# Designing a minibinder for an ArnR1-like winged helix domain

The target is an ArnR1-like winged helix-turn-helix domain-containing protein from Nitrososphaerota, and the sequence shown may be just one domain of it. Its binding site is mostly helical, mixing aromatic, aliphatic, polar and charged side chains.

Target sequence: MEKKVSVDIKEIDAVSWQVVERILLIFYEQGSLKKSQIAMKSGLKYTTCMRYLKWLNEKMDFIAFELSSDNRQIQSIQLTSQGISFCKNKIFEKYNVDVKKNNGQLFA

Starting binder, 76 residues: MELSEEELEAAHDLIMEEGFGNASEEVYEAAKRYKARIDRYFEENGFDPNSPEHRKLEILKNRMSFFIRMYEEENQ

Computed backbone of the complex, before any changes:
């Protein structure tokens, strides 16, 4: 069977960039959260949310896991410095749009 | 060692600090070139998951891939 390509493509293409932005901005606003909290706030199924978190941690280094004292559980999840940079840039972009809207073209 | 570390780091910093917020076509084309250079480096040298340098390069590539896809979806 030669169809390994279809599985790899689906895994890569399954990541929604809007969902990624939403997850990271939730952490930016809320700070550190537990797995159940971010799943609830994102509106994703728990297993789907865990897949995004694993990808953001392992492949992007945008989030970090804080382990419990016995190292058996993820106690909390927070942005890395790179995740913070991403969120700052998205918030700055939105602020610039709001300033233009208030001062000009979008109100005209 | 065909990758210029200074040039690659500068391109990555531009993408992380400028591109995700307000990307230009110039930054997009640069990201594609640098992703291709990292891909070629791994083809020629293999990927060693125990190498901190290789893991850093993989993360840089993944961030460039993410930016490229986001740009293409927003600008079609």
């Amino acid at each position: 069977m030669e169809k390994k390509v279809s599985v790899d493509i689906k895994e890569i293409d399954a990541v929604s960039w809007q969902v990624v932005e939403r997850i990271l901005l939730i952490f930016y606003e809320q700070g550190s959260l537990k797995k159940s909290q971010i799943a609830m706030k994102s509106g994703l199924k728990y297993t789907t949310c865990m897949r995004y978190l694993k990808w953001l941690n392992e492949k992007m280094d945008f989030i970090a896991f804080e382990l419990s004292s016995d190292n058996r559980q993820i106690q909390s999840i927070q942005l890395t410095s790179q995740g913070i940079s991403f969120c700052k840039n998205k918030i700055f972009e939105k602020y610039n749009v709001d300033v233009k809207k208030n001062n000009g073209q979008l109100f005209a | 060692m065909e990758l210029s570390e200074e040039e690659l780091e500068a391109a990555h910093d531009l993408i992380m600090e400028e591109g995700f917020g307000n990307a230009s076509e110039e930054v997009y084309e640069a990201a594609k070139r640098y992703k291709a250079r990292i891909d070629r480096y791994f083809e020629e040298n293999g990927f060693d998951p125990n190498s901190p340098e290789h893991r850093k390069l993989e993360i840089l590539k993944n961030r460039m891939s993410f930016f490229i896809r986001m740009y293409e979806e927003e600008n079609q």

All structures are modelled, and all binding effects are predicted from those models rather than measured. Each design makes replacements in the binder and is compared with the reference, the best design so far, which is initially the starting binder.

## Where binder helices 1 and 3 meet the target

Problem: What follows from F to Y at position 20, E to R at 58, F to V at 66 and E to Q at 74? Binder F20 rests on target F86, and E58 forms a salt bridge with target K59. F66 lies against target W17, V20, W55, M60 and F86, while E74 has no lasting contact.

Solution: The predicted effect is strongly negative, and no reliable binding pose emerges. Valine may underfill the hydrophobic patch and arginine may repel target K59, but their effects cannot be separated.

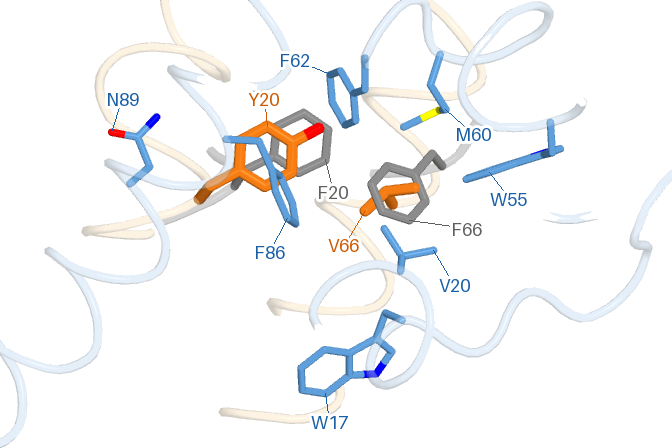
Binder F to V at 66 and F to Y at 20 near target W17, W55 and F86, with old side chains gray, new ones orange and target residues blue. Each close-up shows one of several predicted models, with close polar atoms joined by dashes; only those that persist from model to model count as bonds in the text.

Problem: What about I to L at position 15, F to Y at 20, G to S at 21 and R to S at 69? Binder I15 makes no regular contact, F20 meets target F86, and G21 grazes target N89 and E93. R69 lies against target D13 and hydrogen-bonds to the target backbone at I12 and D13.

Solution: This design is predicted to weaken binding. Y20 still meets target F86 and S21 grazes target E93, but neither L15 nor S69 engages the target. Losing the arginine is one possible cause.

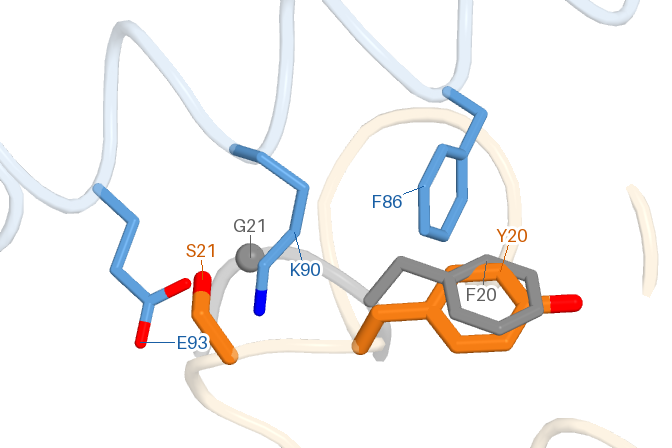
Binder F to Y at 20 and G to S at 21 near target F86, K90 and E93, with the old binder superimposed on the new pose.

Problem: How does the binder take E to N at position 58 and N to D at 62? Both original residues engage target K59: E58 by a salt bridge, N62 by packing and a hydrogen bond to its backbone.

Solution: Binding is predicted to weaken sharply, with no dependable pose. Asparagine cannot form the salt bridge, and aspartate cannot donate a hydrogen bond to a backbone carbonyl, so either loss may matter.

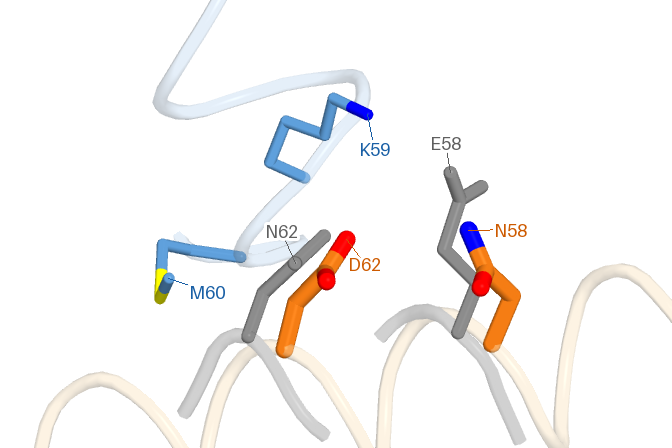
Binder N to D at 62 and E to N at 58 beside target K59 and M60.

Problem: Can we combine E to R at position 17, N to R at 62, R to H at 63 and F to M at 66? Binder E17 brushes target N89, N62 holds target K59, and F66 covers the hydrophobic patch. R63 lies against target M60, F62 and Q82, forms a salt bridge with target D61, and hydrogen-bonds to the backbone of target M60 and D61.

Solution: The predicted effect is negative, and the pose is uncertain. Several central side chains change together, so none can be singled out.

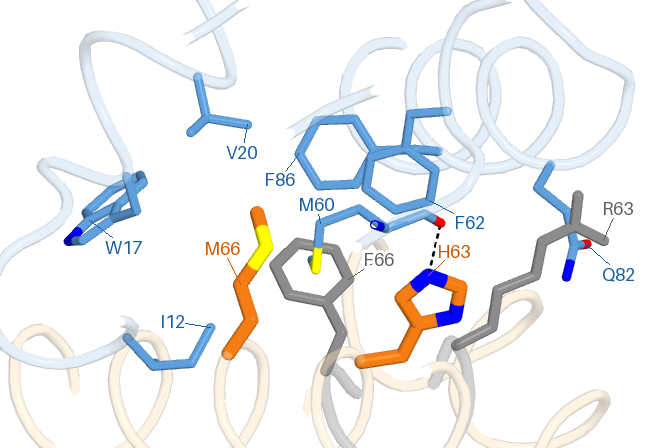
Binder F to M at 66 and R to H at 63 among target W17, M60, F62 and Q82.

## The edge around target D13

Problem: What does R to E at position 69 do alone? The arginine reaches target I12 and D13.

Solution: It is predicted to weaken binding and leaves no convincing pose. A negative charge probably sits poorly beside target D13.

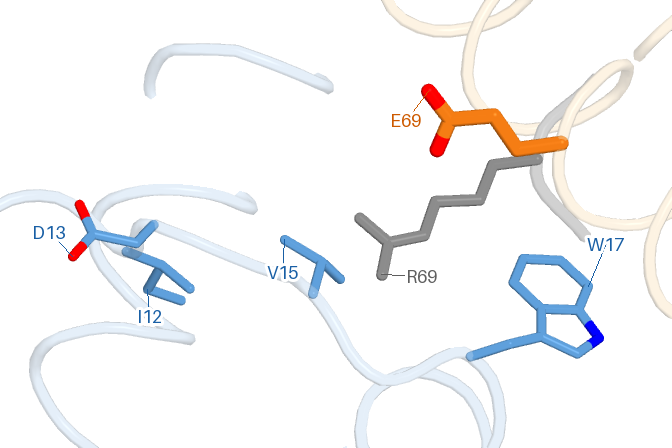
Binder R to E at 69 near target I12, D13, V15 and W17.

Problem: And R to D at position 69, in place of the same hydrogen-bonding arginine?

Solution: Here too the predicted effect is negative. Binder D69 makes no lasting contact, consistent with an acid being unwelcome beside another acid.

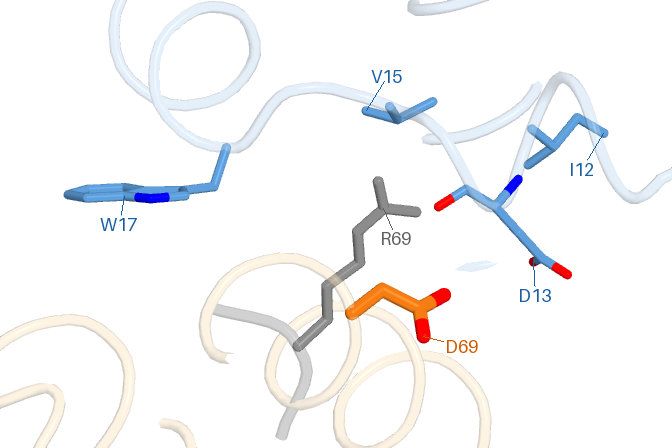
Binder R to D at 69 near target I12, D13, V15 and W17.

## The rim and the hydrophobic patch

Problem: What comes of H to L at position 12 and E to A at 18? Binder H12 only skims target Q82, and E18 has no regular partner.

Solution: A large weakening is predicted, without a reliable pose. The sparse original contacts do not explain it.

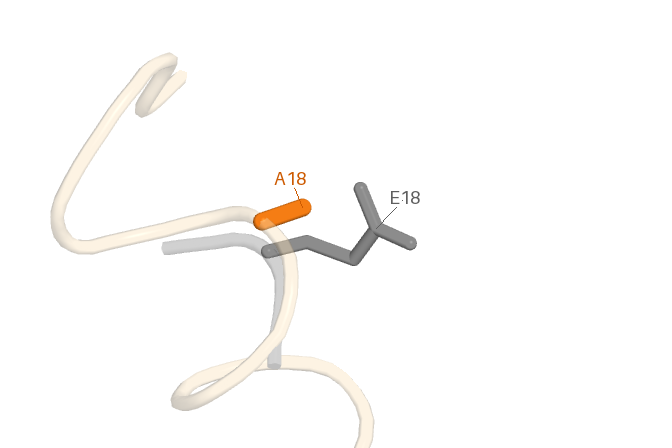
Binder E to A at 18, with the variant superimposed on the earlier pose and no target residue close enough to draw.

Problem: How does F to I at position 66 fare? The ring lies against target W17, V20, W55, M60 and F86.

Solution: The replacement is predicted to weaken binding, and the pose becomes uncertain. Designs with valine or methionine here also lost ground, but this one isolates the position. The patch probably needs a broad aromatic surface as well as hydrophobicity.

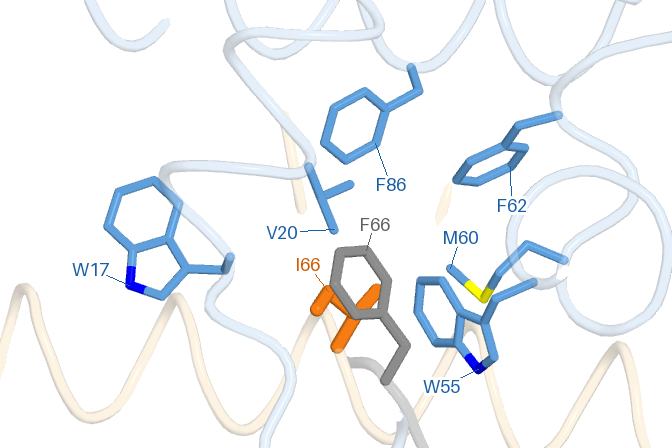
Binder F to I at 66 among target W17, V20, W55, M60 and F86.

Problem: Does E to K at position 74 matter? The glutamate has no persistent target contact.

Solution: The predicted effect is neutral, and the reference stays. Binder K74 just reaches target E93, perhaps too loosely for the opposite charges to help.

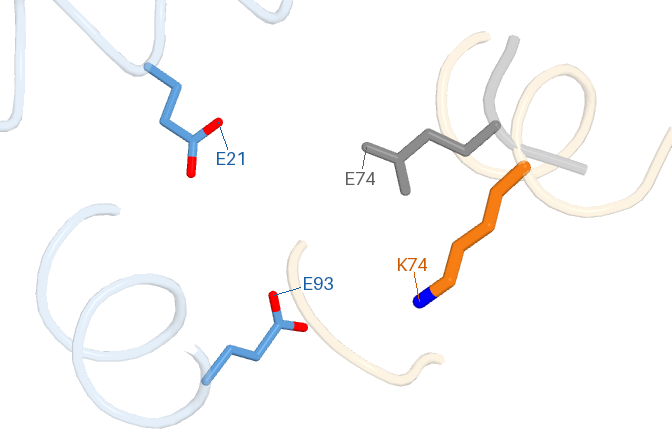
Binder E to K at 74 near target E21 and E93.

Problem: What happens with R to K at position 69, where arginine bonds to the target backbone at I12 and D13?

Solution: The predicted effect is positive, and this design becomes the reference. Binder K69 loses those bonds and only grazes target V15. Retaining a positive charge near target D13 may distinguish it from serine and the acids, but the contacts do not explain its advantage over arginine.

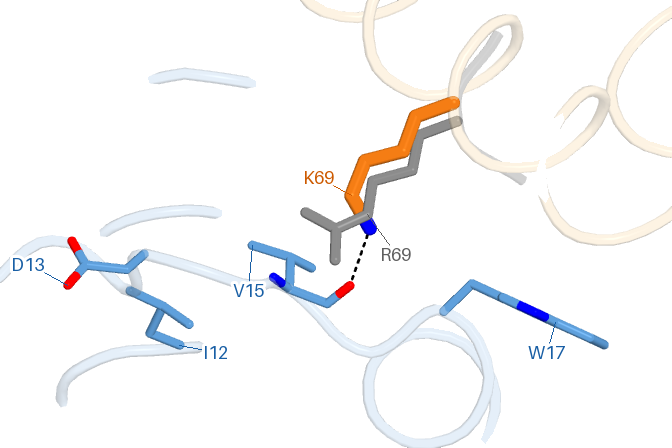
Binder R to K at 69 near target I12, D13, V15 and W17.

## Target Q82 and the binder's scaffold

Problem: What do H to N at position 12 and A to P at 23 bring? In this reference, binder H12 leans on target Q82, while A23 sits in a loop without regular target contact.

Solution: The pair is predicted to strengthen binding, and both are carried forward. Binder N12 and R63 each gain a hydrogen bond to target Q82. P23 makes no contact but may stiffen the loop, so either replacement could contribute.

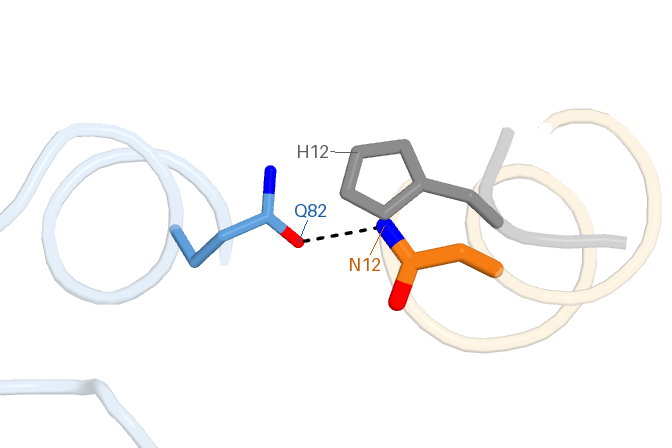
Binder H to N at 12 beside target Q82.

Problem: What of E to Q at position 9, A to I at 30, D to K at 39 and M to A at 64? None of these binder residues consistently touches the target.

Solution: Together their predicted effect is positive, giving a new reference. The new side chains also stay off the target. Binder M16 gains contact with target S85, while N12 loses its bond to target Q82. The benefit may be indirect, through helix packing or overall charge.

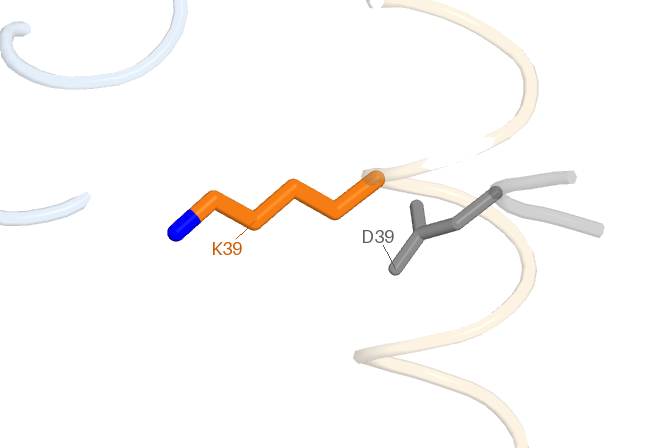
Binder D to K at 39, with no target residue close enough to draw.

## Target K59 to F62 and the surrounding surface

Problem: What follows from E to D at position 43, E to D at 58, R to G at 63 and E to L at 74? Binder E43 is off the interface, E58 pairs with target K59, and E74 now rests on target W17. R63 engages target M60, D61, F62 and Q82.

Solution: The design is predicted to weaken binding greatly. Binder D58 keeps the salt bridge and L74 keeps target W17, but G63 hardly reaches target M60. Binder M16 leaves target S85 and F86, although N12 and E17 gain hydrogen bonds. Losing arginine is the likeliest cause, and glycine may also loosen the helix.

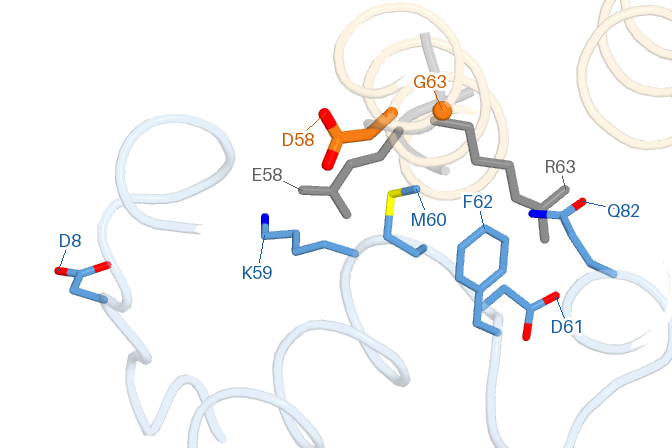
Binder R to G at 63 and E to D at 58 near target K59, M60, D61 and Q82.

Problem: Does N to G at position 22 make a difference? This binder loop residue has no regular target partner.

Solution: Its predicted effect is negative. G22 also makes no contact, and binder R63 even gains a bond to the backbone of target D61. The contacts offer no explanation, though a more flexible loop might.

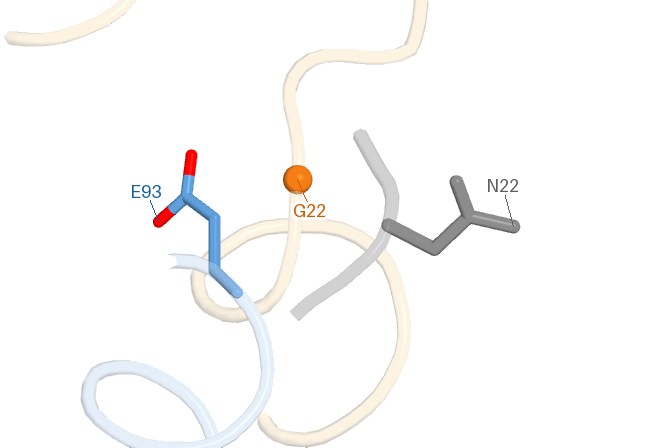
Binder N to G at 22 near target E93.

Problem: How about E to F at position 17, F to A at 20, K to A at 61 and N to L at 62? Binder E17 brushes target N89, F20 meets target F86, K61 has no lasting contact, and N62 bonds to target K59.

Solution: Predicted binding weakens greatly, and no trustworthy pose remains. Removing the ring at 20 and the amide at 62 may both contribute.

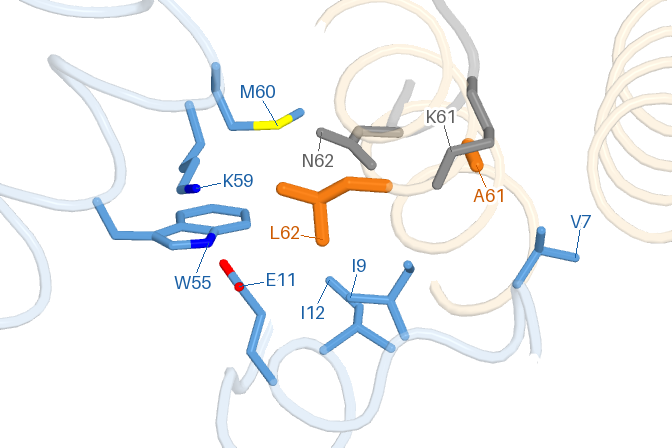
Binder N to L at 62 and K to A at 61 near target I12, W55, K59 and M60.

Problem: What results from R to K at position 63 and K to I at 69? Binder R63 engages target M60, D61, F62 and Q82, while K69 skims target I12, D13 and V15.

Solution: The predicted effect is strongly negative. Binder K63 still meets target M60 and F62 and bonds to target Q82, as N12 again does. However, it loses the salt bridge to target D61 and the backbone bond to target M60, and I69 only grazes target I12. Arginine's branched tip may be needed at 63, but the lost charge at 69 could also matter.

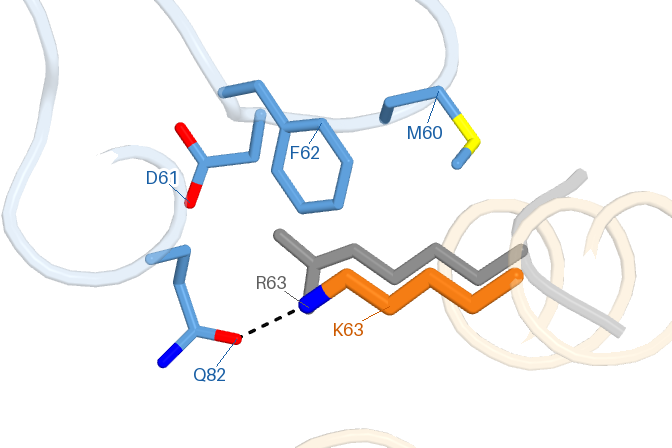
Binder R to K at 63 beside target M60, D61, F62 and Q82.

## What this target wants

The best design carries Q9, N12, P23, I30, K39, A64 and K69. It has a confidently modelled interface and is predicted to bind far more strongly than the starting binder.

Final binder: MELSEEELQAANDLIMEEGFGNPSEEVYEIAKRYKARIKRYFEENGFDPNSPEHRKLEILKNRASFFIKMYEEENQ

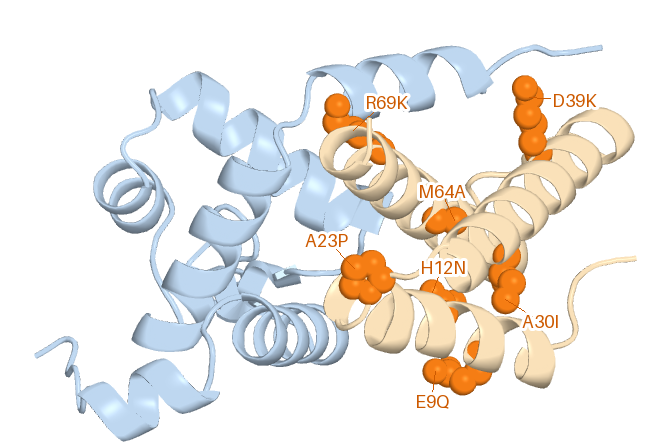
The final complex, with the target pale blue, the binder pale orange and side chains that differ from the start as orange spheres.

The predictions favor an aromatic binder F66 against target W17, V20, W55 and M60. Binder M16 and F20 add hydrophobic cover at target F86, while M70, E73 and E74 surround target W17.

Along target K59 to F62, they favor keeping an acid at binder position 58, hydrophobic I59, an amide at 62 and arginine at 63, although 58, 62 and 63 were changed only in combinations and 59 never was. At binder position 69, lysine fares best. Asparagine at 12 and proline at 23 are favored as a pair.

The predictions argue against acids at binder position 69, nonaromatic side chains at 66 and glycine at 22. Even positions that do not touch the target can shift predicted binding.